The target is the enamine deaminase RidA (YjgF/YER057c/UK114 family) from Albimonas.

Target sequence: MKRTPVNPLDWSAALPMSQGELIEGASRRLRIAGQGELWEDPDDPAGLGVGCPGDMARQLEAALSNVDAVLSAAGMARRHLVQVRLLTTDMRALLAEADAYAAWIAEAGVAPPLTLIGVAALVHPDLMVMVEAEAEA

Starting minibinder sequence: SLSKMSGTVVFPDGTIVTVRAKIKNGKLELEIKLLVPSGEISEESLKRIEELIDRLNSFETVEEVYDLMSEYIKKYNR

Predicted structure:
């Protein structure tokens, strides 16, 4: 697989992302559902428990570590990420943790396109952030 | 006053350990799950998992569990 960063504009030069990335010769694709600080909870109305309620830093760390786990289970690694989306109910809290994402992706030596999205709600009221991603190899 | 958490460590051989912690009836309750995608655990990963479990079993708070899992995640996840 060959990856070519495509950055024709200046607005993201200091950010840990490419504006676009041309992918050539990939034979495997992994789509990663939104990951968060979540588990099975039969006592919850949605069947879901949320860890670290109110704590963006800890929830983001858990979400990113779950992405690592999904990658590993598919025989891939963080360096295979080609798209990342961070979905949050609290954009100011998420931006305060931007260095955590930057460090996490820098360890893999890649800069896939990234979108940060503010949403009105996530699947549980205590859930502040989810990470959706795609990988190719 | 952290009341519940989960954390997931990925070791260099691809072995995945998920730890969930909560307080139930005033006591720390742990759930530990292991996934071995390769079908075989390396000797080094087995030693690290045994050390992790031994330390986890000495804890009484969710915050202690979180701090240790965060340490392992930062050290091993790639």
């Amino acid at each position: 697989m060959k990856r070519t960063p495509v950055n024709p504009l200046d607005w993201s030069a200091a950010l840990p992302m490419s504006q676009g990335e041309l992918i050539e010769g990939a034979s495997r694709r992994l789509r990663i559902a939104g990951q968060g600080e979540l588990w099975e909870d039969p006592d919850d109305p949605a069947g879901l428990g949320v860890g670290c309620p109110g704590d963006m830093a800890r929830q983001l760390e858990a979400a990113l570590s779950n992405v690592d786990a999904v990658l590993s289970a598919a025989g891939m690694a963080r360096r295979h990420l080609v798209q990342v989306r961070l979905l949050t109910t609290d954009m100011r809290a998420l931006l305060a943790e931007a260095d955590a994402y930057a460090a996490w992706i820098a360890e893999a030596g890649v800069a896939p396109p990234l979108t940060l999205i503010g949403v009105a709600a996530l699947v549980h009221p205590d859930l502040m952030v989810m990470v959706e991603a795609e990988a190719e190899a | 006053s952290l009341s519940k958490m989960s954390g997931t460590v990925v070791f260099p051989d691809g072995t995945i350990v998920t730890v969930r912690a909560k307080i139930k009836n005033g006591k720390l309750e742990l759930e530990i799950k292991l996934l071995v995608p390769s079908g075989e655990i390396s000797e080094e990963s087995l030693k690290r998992i045994e050390e992790l479990i031994d330390r986890l079993n000495s804890f009484e708070t969710v915050e202690e569990v979180y701090d240790l899992m965060s340490e392992y995640i930062k050290k091993y996840n790639r």

All structures and outcomes here are computed predictions, untested by experiment.

What does mutating the binder with L2M/K4N/M5F do to predicted binding? It impairs it. M2 adds contact with target R58, N4 keeps the first strand's hold on target W39 and C52, and F5 only grazes the surface. Binder Y66 loses its packing against target C52, but no single mutation can be blamed, and the starting design stays.

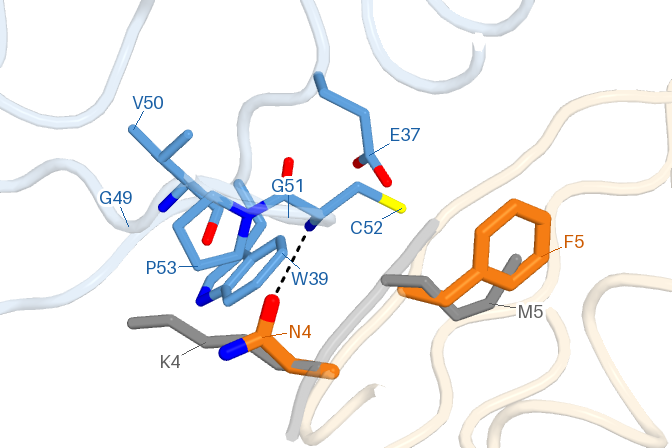
K4N and M5F near target W39 and C52, with old side chains gray, new ones orange and target residues blue. Here and below, any dashes link polar atoms that lie close in one sampled model; the discussion ignores those that don't recur across predictions.

Does G7L impair predicted binding? No, it improves it, and this mutant becomes the best design so far. Glycine in the first strand makes no lasting contact, whereas leucine rests on target A62. In the binder's second helix, Y66 gains contacts with target R58 and E61, and D67 forms a salt bridge to that arginine. Leucine probably fills a gap and helps seat the helix.

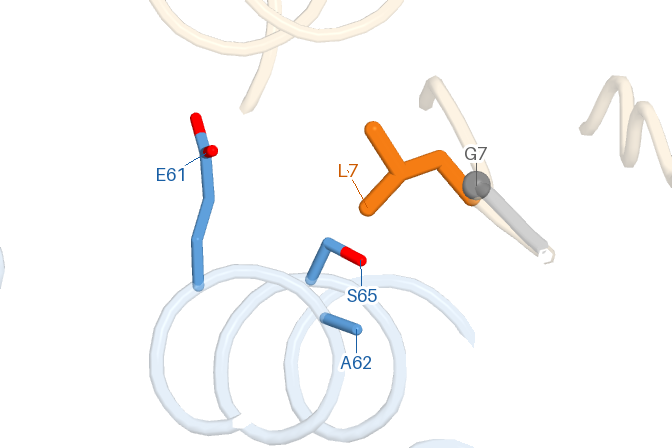
G7L beside target E61, A62 and S65.

Is the target predicted to be held more firmly with E63D/Y66Q than by the best design so far? No, less firmly. Binder position 63 only brushes target R58 with either acid. Y66 lies against target C52, R58 and E61 and hydrogen-bonds to the last two, while glutamine keeps only the R58 packing. That loss is the likelier cause, though the mutations are not separated.

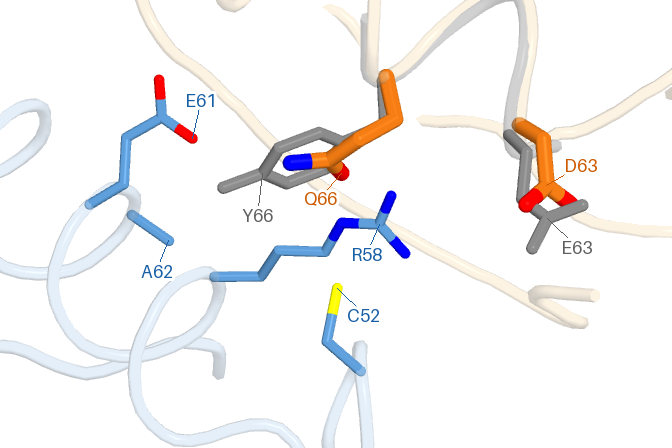
Y66Q and E63D near target C52, R58 and E61.

Should we expect L7D to boost binding? No, expect a decline. Aspartate hydrogen-bonds to target S65, but gives up the packing on A62 and brings a negative charge close to target E61. Repulsion and lost nonpolar contact plausibly outweigh the new bond.

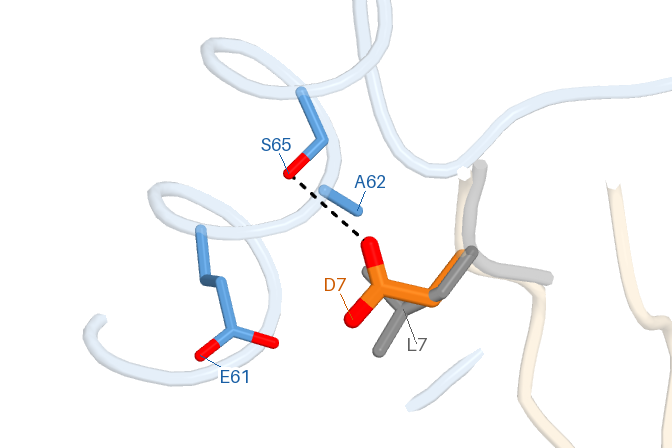
L7D among target E61, A62 and S65.

Would K22Y/I73S/R78Y destabilise the modelled complex? No, stability stays about the same, and the mutations are not kept. Binder K22 loses its salt bridges to target D41 and D43, S73 hardly reaches target S65, and the binder's last residue lets go of target R78. New packing by binder L7, T8 and P37 may compensate.

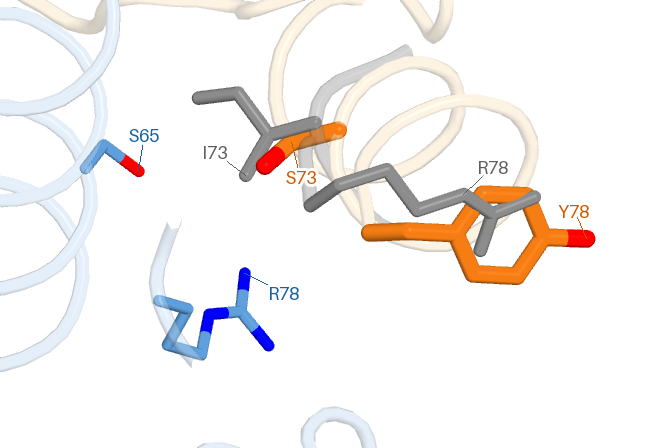
R78Y and I73S with target S65 and R78.

How does L2D/T8H/N77E affect predicted binding? It impairs it greatly. H8 adds contacts along the target helix at S65 and N66, but D2 gives up leucine's packing on target C52 and R58. Near the binder's tail, E77 loses asparagine's hydrogen bonds to target D68 and R78 and approaches the like-charged target E107. Losses at both ends of the binder may add up.

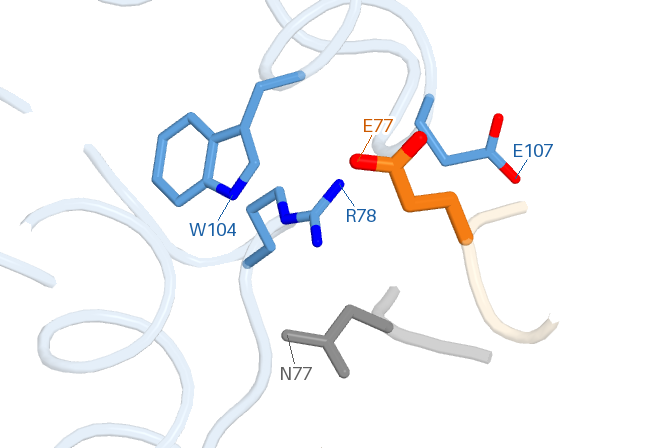
N77E near target R78, W104 and E107, with the old binder overlaid on the new pose.

Does L2S/R20Q/Y66L impair binding in the model? Yes, it does. Binder S2 keeps target C52 but loses R58, and Q20 rests on target W39 as arginine did. L66 still meets target C52 and R58, but loses E61 and both of tyrosine's hydrogen bonds. Thinner coverage of this patch is a possible cause.

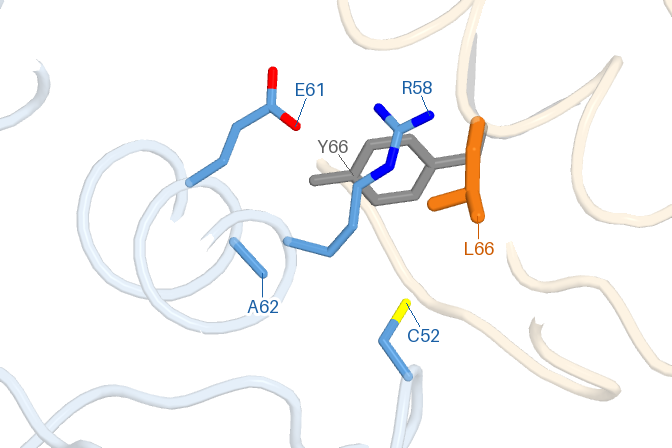
Y66L beside target C52, R58, E61 and A62.

Does S3T/I73V give a firmer predicted hold than the best design so far? Yes, and both mutations are carried forward. Binder position 3 stays clear of the target, and valine sits on target S65 as isoleucine did. Elsewhere, binder L7 reaches target E61 and binder R78 pairs with target E107. The mutated residues' own contacts do not explain the gain.

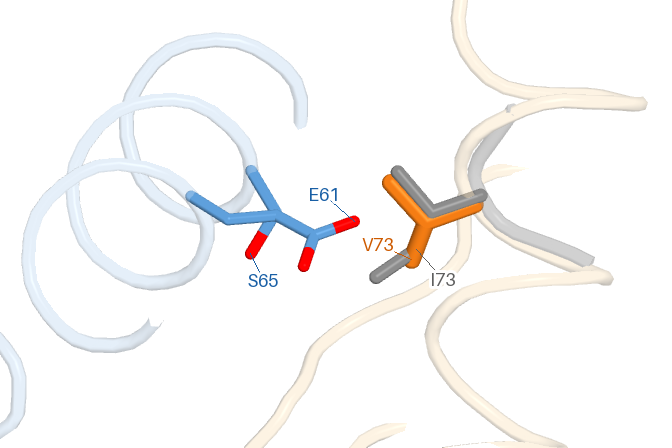
I73V near target E61 and S65.

Should we expect a boost from L7A/K22E/K74E? No, expect a steep decline. Alanine is too short to reach target E61 and A62. The two charge reversals remove salt bridges, from binder position 22 to target D41 and D43 and from position 74 to target E61. All three plausibly hurt against this acidic surface.

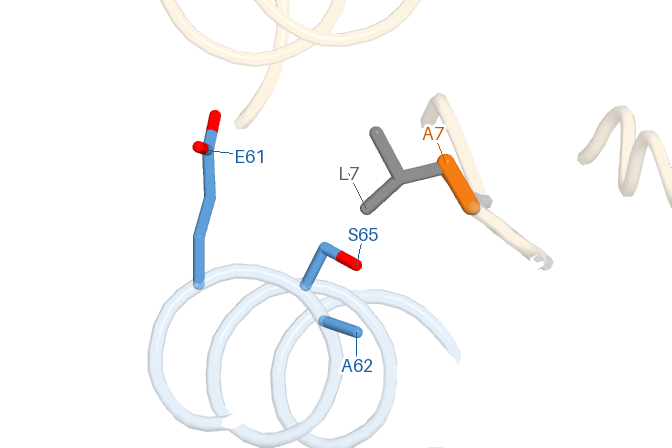
L7A with target E61, A62 and S65.

Would you expect N77D to destabilise the complex? Yes, that is the prediction. Aspartate gains a salt bridge to target R78, but puts a like charge beside target D68, to which asparagine donates a hydrogen bond. The binder's own R78 also loses its links to target R78 and E107. An acid seems poorly suited here.

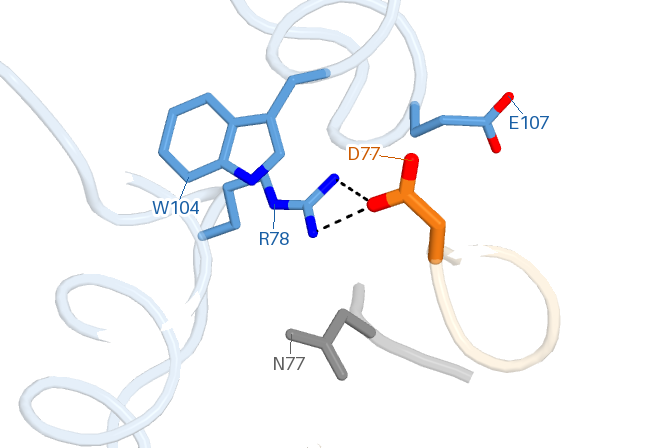
N77D near target R78, W104 and E107, with the old binder overlaid on the new pose.

What does L2R/L7N/K74R do to predicted binding? It weakens it. Binder R74 preserves the salt bridge to target E61, but R2 leaves target C52 and R58. N7 keeps target A62 and hydrogen-bonds to S65 while losing contact with E61. Replacing the two leucines with polar residues is the likelier cost.

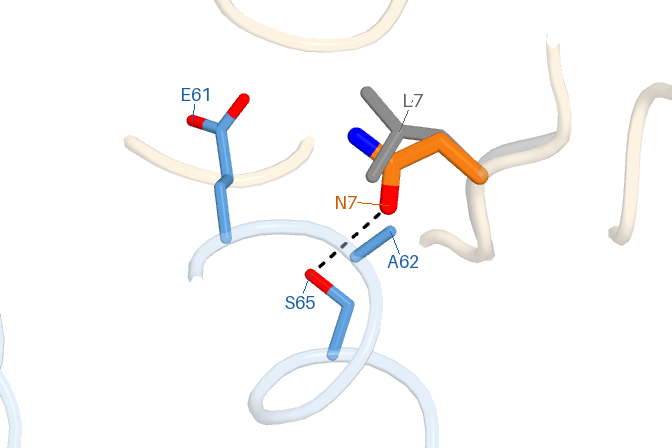
L7N beside target E61, A62 and S65.

Does S6R impair predicted binding? Yes. Like serine, arginine in this first-strand position makes a backbone hydrogen bond to target E37 and lies against W39, and it adds a hydrogen bond to target N66. The contacts leave the decline unexplained.

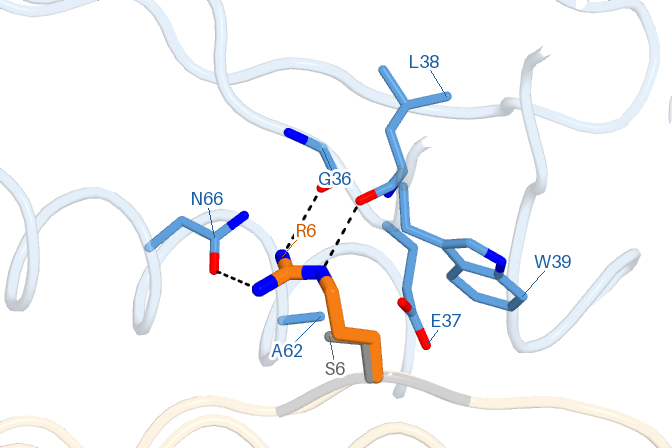
S6R among target E37, W39 and N66.

Is the target bound more firmly with K4R/N77S than by the best design so far? No, about as firmly in the model, so neither mutation is kept. Binder R4 adds packing on target P53, a hydrogen bond to the V50 backbone and a salt bridge to D126. S77 loses target D68, and the binder's last residue detaches. Gains and losses may cancel.

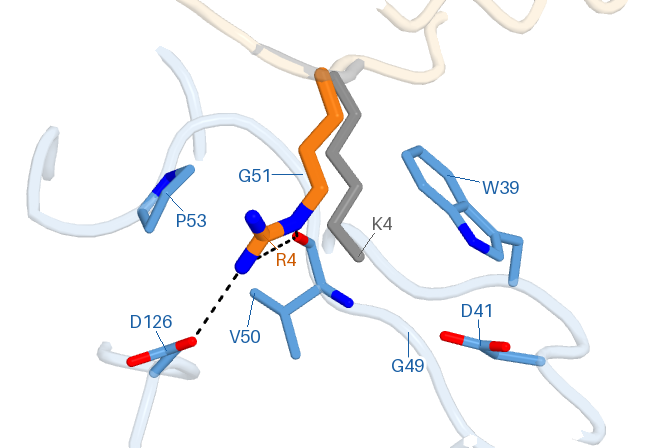
K4R near target W39, V50, P53 and D126.

Should we expect L7G/R20K/E31K to boost binding? No, expect a large drop. Binder K20 still rests on target W39, and position 31 makes no contact either way. Glycine gives up target E61 and A62, and binder Y66 and D67 lose the contacts they gained with G7L. That reversal points to position 7, although the other mutations may contribute.

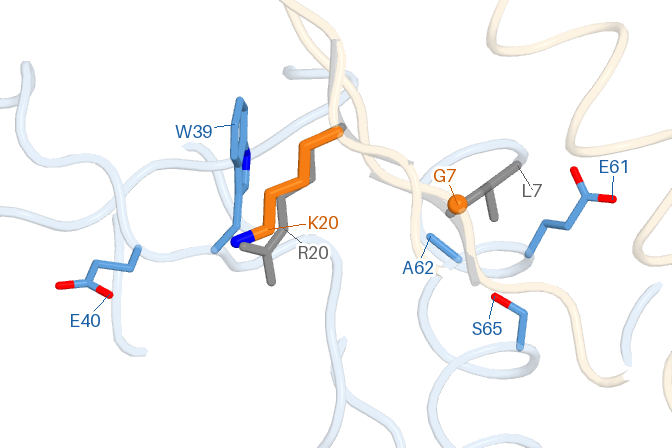
L7G and R20K with target W39, E61 and A62.

Would T8N/S58R/M69A destabilise the modelled complex? No, it is likely stabilised, and this mutant becomes the best design so far. Binder N8 keeps threonine's hydrogen bond to target N66, adds one from its backbone to S65, and nestles against S65 and A69. Binder positions 58 and 69 stay off the target. N8 offers the most visible explanation, but it is not tested alone.

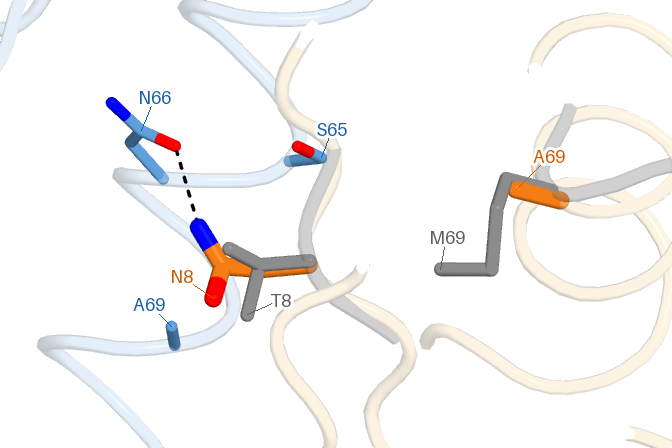
T8N and M69A near target S65, N66 and A69.

How does N8S/Y66R affect predicted binding? It leaves it about unchanged, and the mutations are not adopted. Binder S8 retains both hydrogen bonds but loses target A69. R66 keeps the packing on target C52 and R58 and forms a salt bridge to E61, while binder K74 loses its own. That pairing may offset the like charge near target R58.

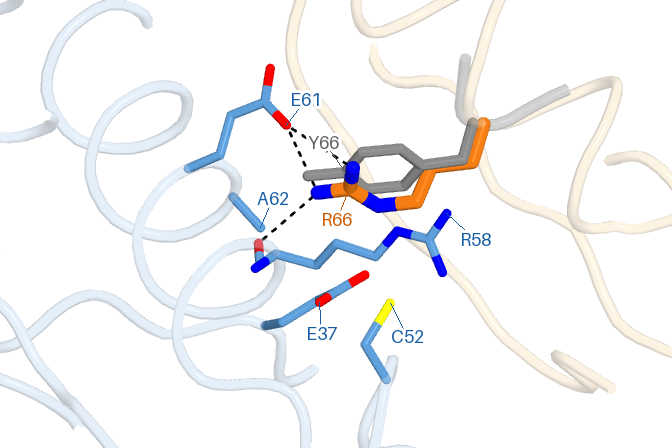
Y66R beside target C52, R58 and E61.

Does Y66W impair predicted binding? No, it is about the same, so tyrosine stays. Tryptophan covers target C52, R58 and E61 and extends to A62. Tyrosine's hydrogen bonds disappear, as do the salt bridges of binder D67 and K74, so the broader ring apparently makes up for lost polar contacts.

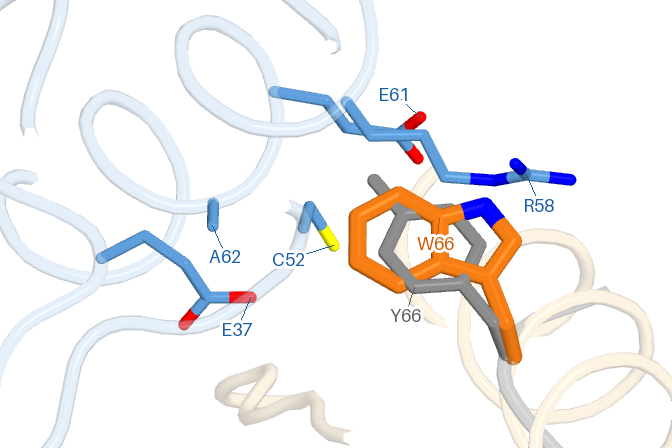
Y66W against target C52, R58, E61 and A62.

Does K22Q hold the target more firmly than the best design so far? No, the predicted hold is similar, and lysine is retained. In the second strand, glutamine trades salt bridges to target D41 and D43 for packing on W39. Binder K4 and K24 also lose salt bridges to this acidic loop, suggesting that such pairs add little net strength.

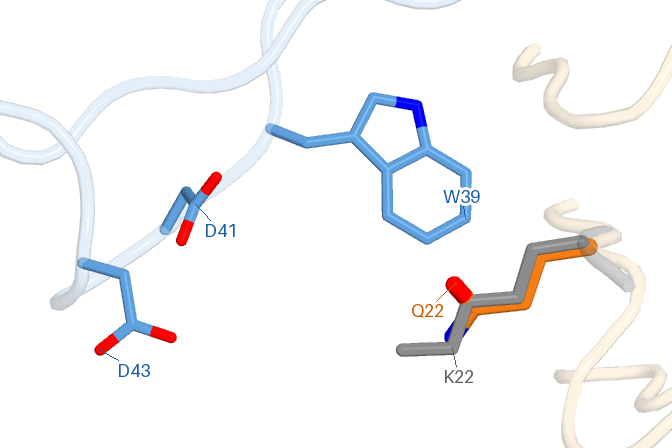
K22Q near target W39, D41 and D43.

Should we expect L35V to boost binding? No, expect little change, and leucine stays. In the binder's third strand, leucine only skims target A73 and the shorter valine falls out of reach, so there is probably little to lose.

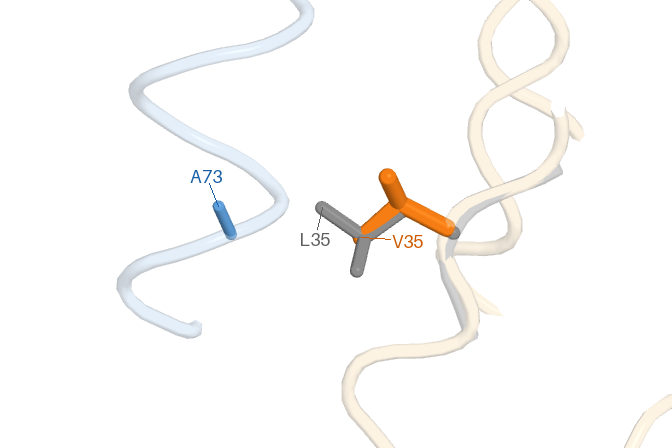
L35V near target A73.

The best design overall carries S3T/G7L/T8N/S58R/M69A/I73V. It is predicted to bind far better than the start, with a confidently modelled interface.

Final sequence: SLTKMSLNVVFPDGTIVTVRAKIKNGKLELEIKLLVPSGEISEESLKRIEELIDRLNRFETVEEVYDLASEYVKKYNR

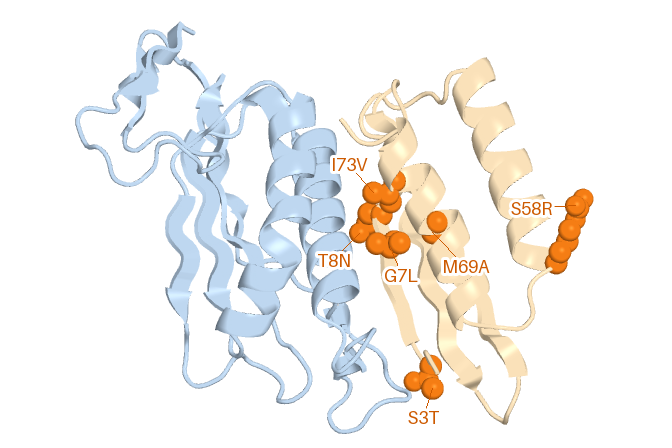
The final complex, with the target pale blue, the binder pale orange and side chains that differ from the start as orange spheres.

The predictions favor a binder whose first strand and second helix together cover the target helix from R58 to A73. The clearest preference is leucine at binder position 7, against target E61 and A62, as every mutant replacing it fares worse. Position 66 suits a large side chain spanning target C52, R58 and E61: tyrosine, tryptophan or, alongside N8S, arginine. Glutamine and leucine there appear only in poorer mutants.

Around this core, the models favor a small polar residue at binder position 8 for target S65 and N66, serine over arginine at 6, and neutral asparagine at 77 for target D68. Leucine at 2 seems worth keeping, though it is never changed alone. Binder K4 and R20 cover target W39, while V10 and I16 rest on target A69. Positions 22 and 35 tolerate modest changes. Above all, the predictions argue against shrinking position 7 or placing acids beside target E61, D68 and E107, even when the new residue gains a hydrogen bond or salt bridge.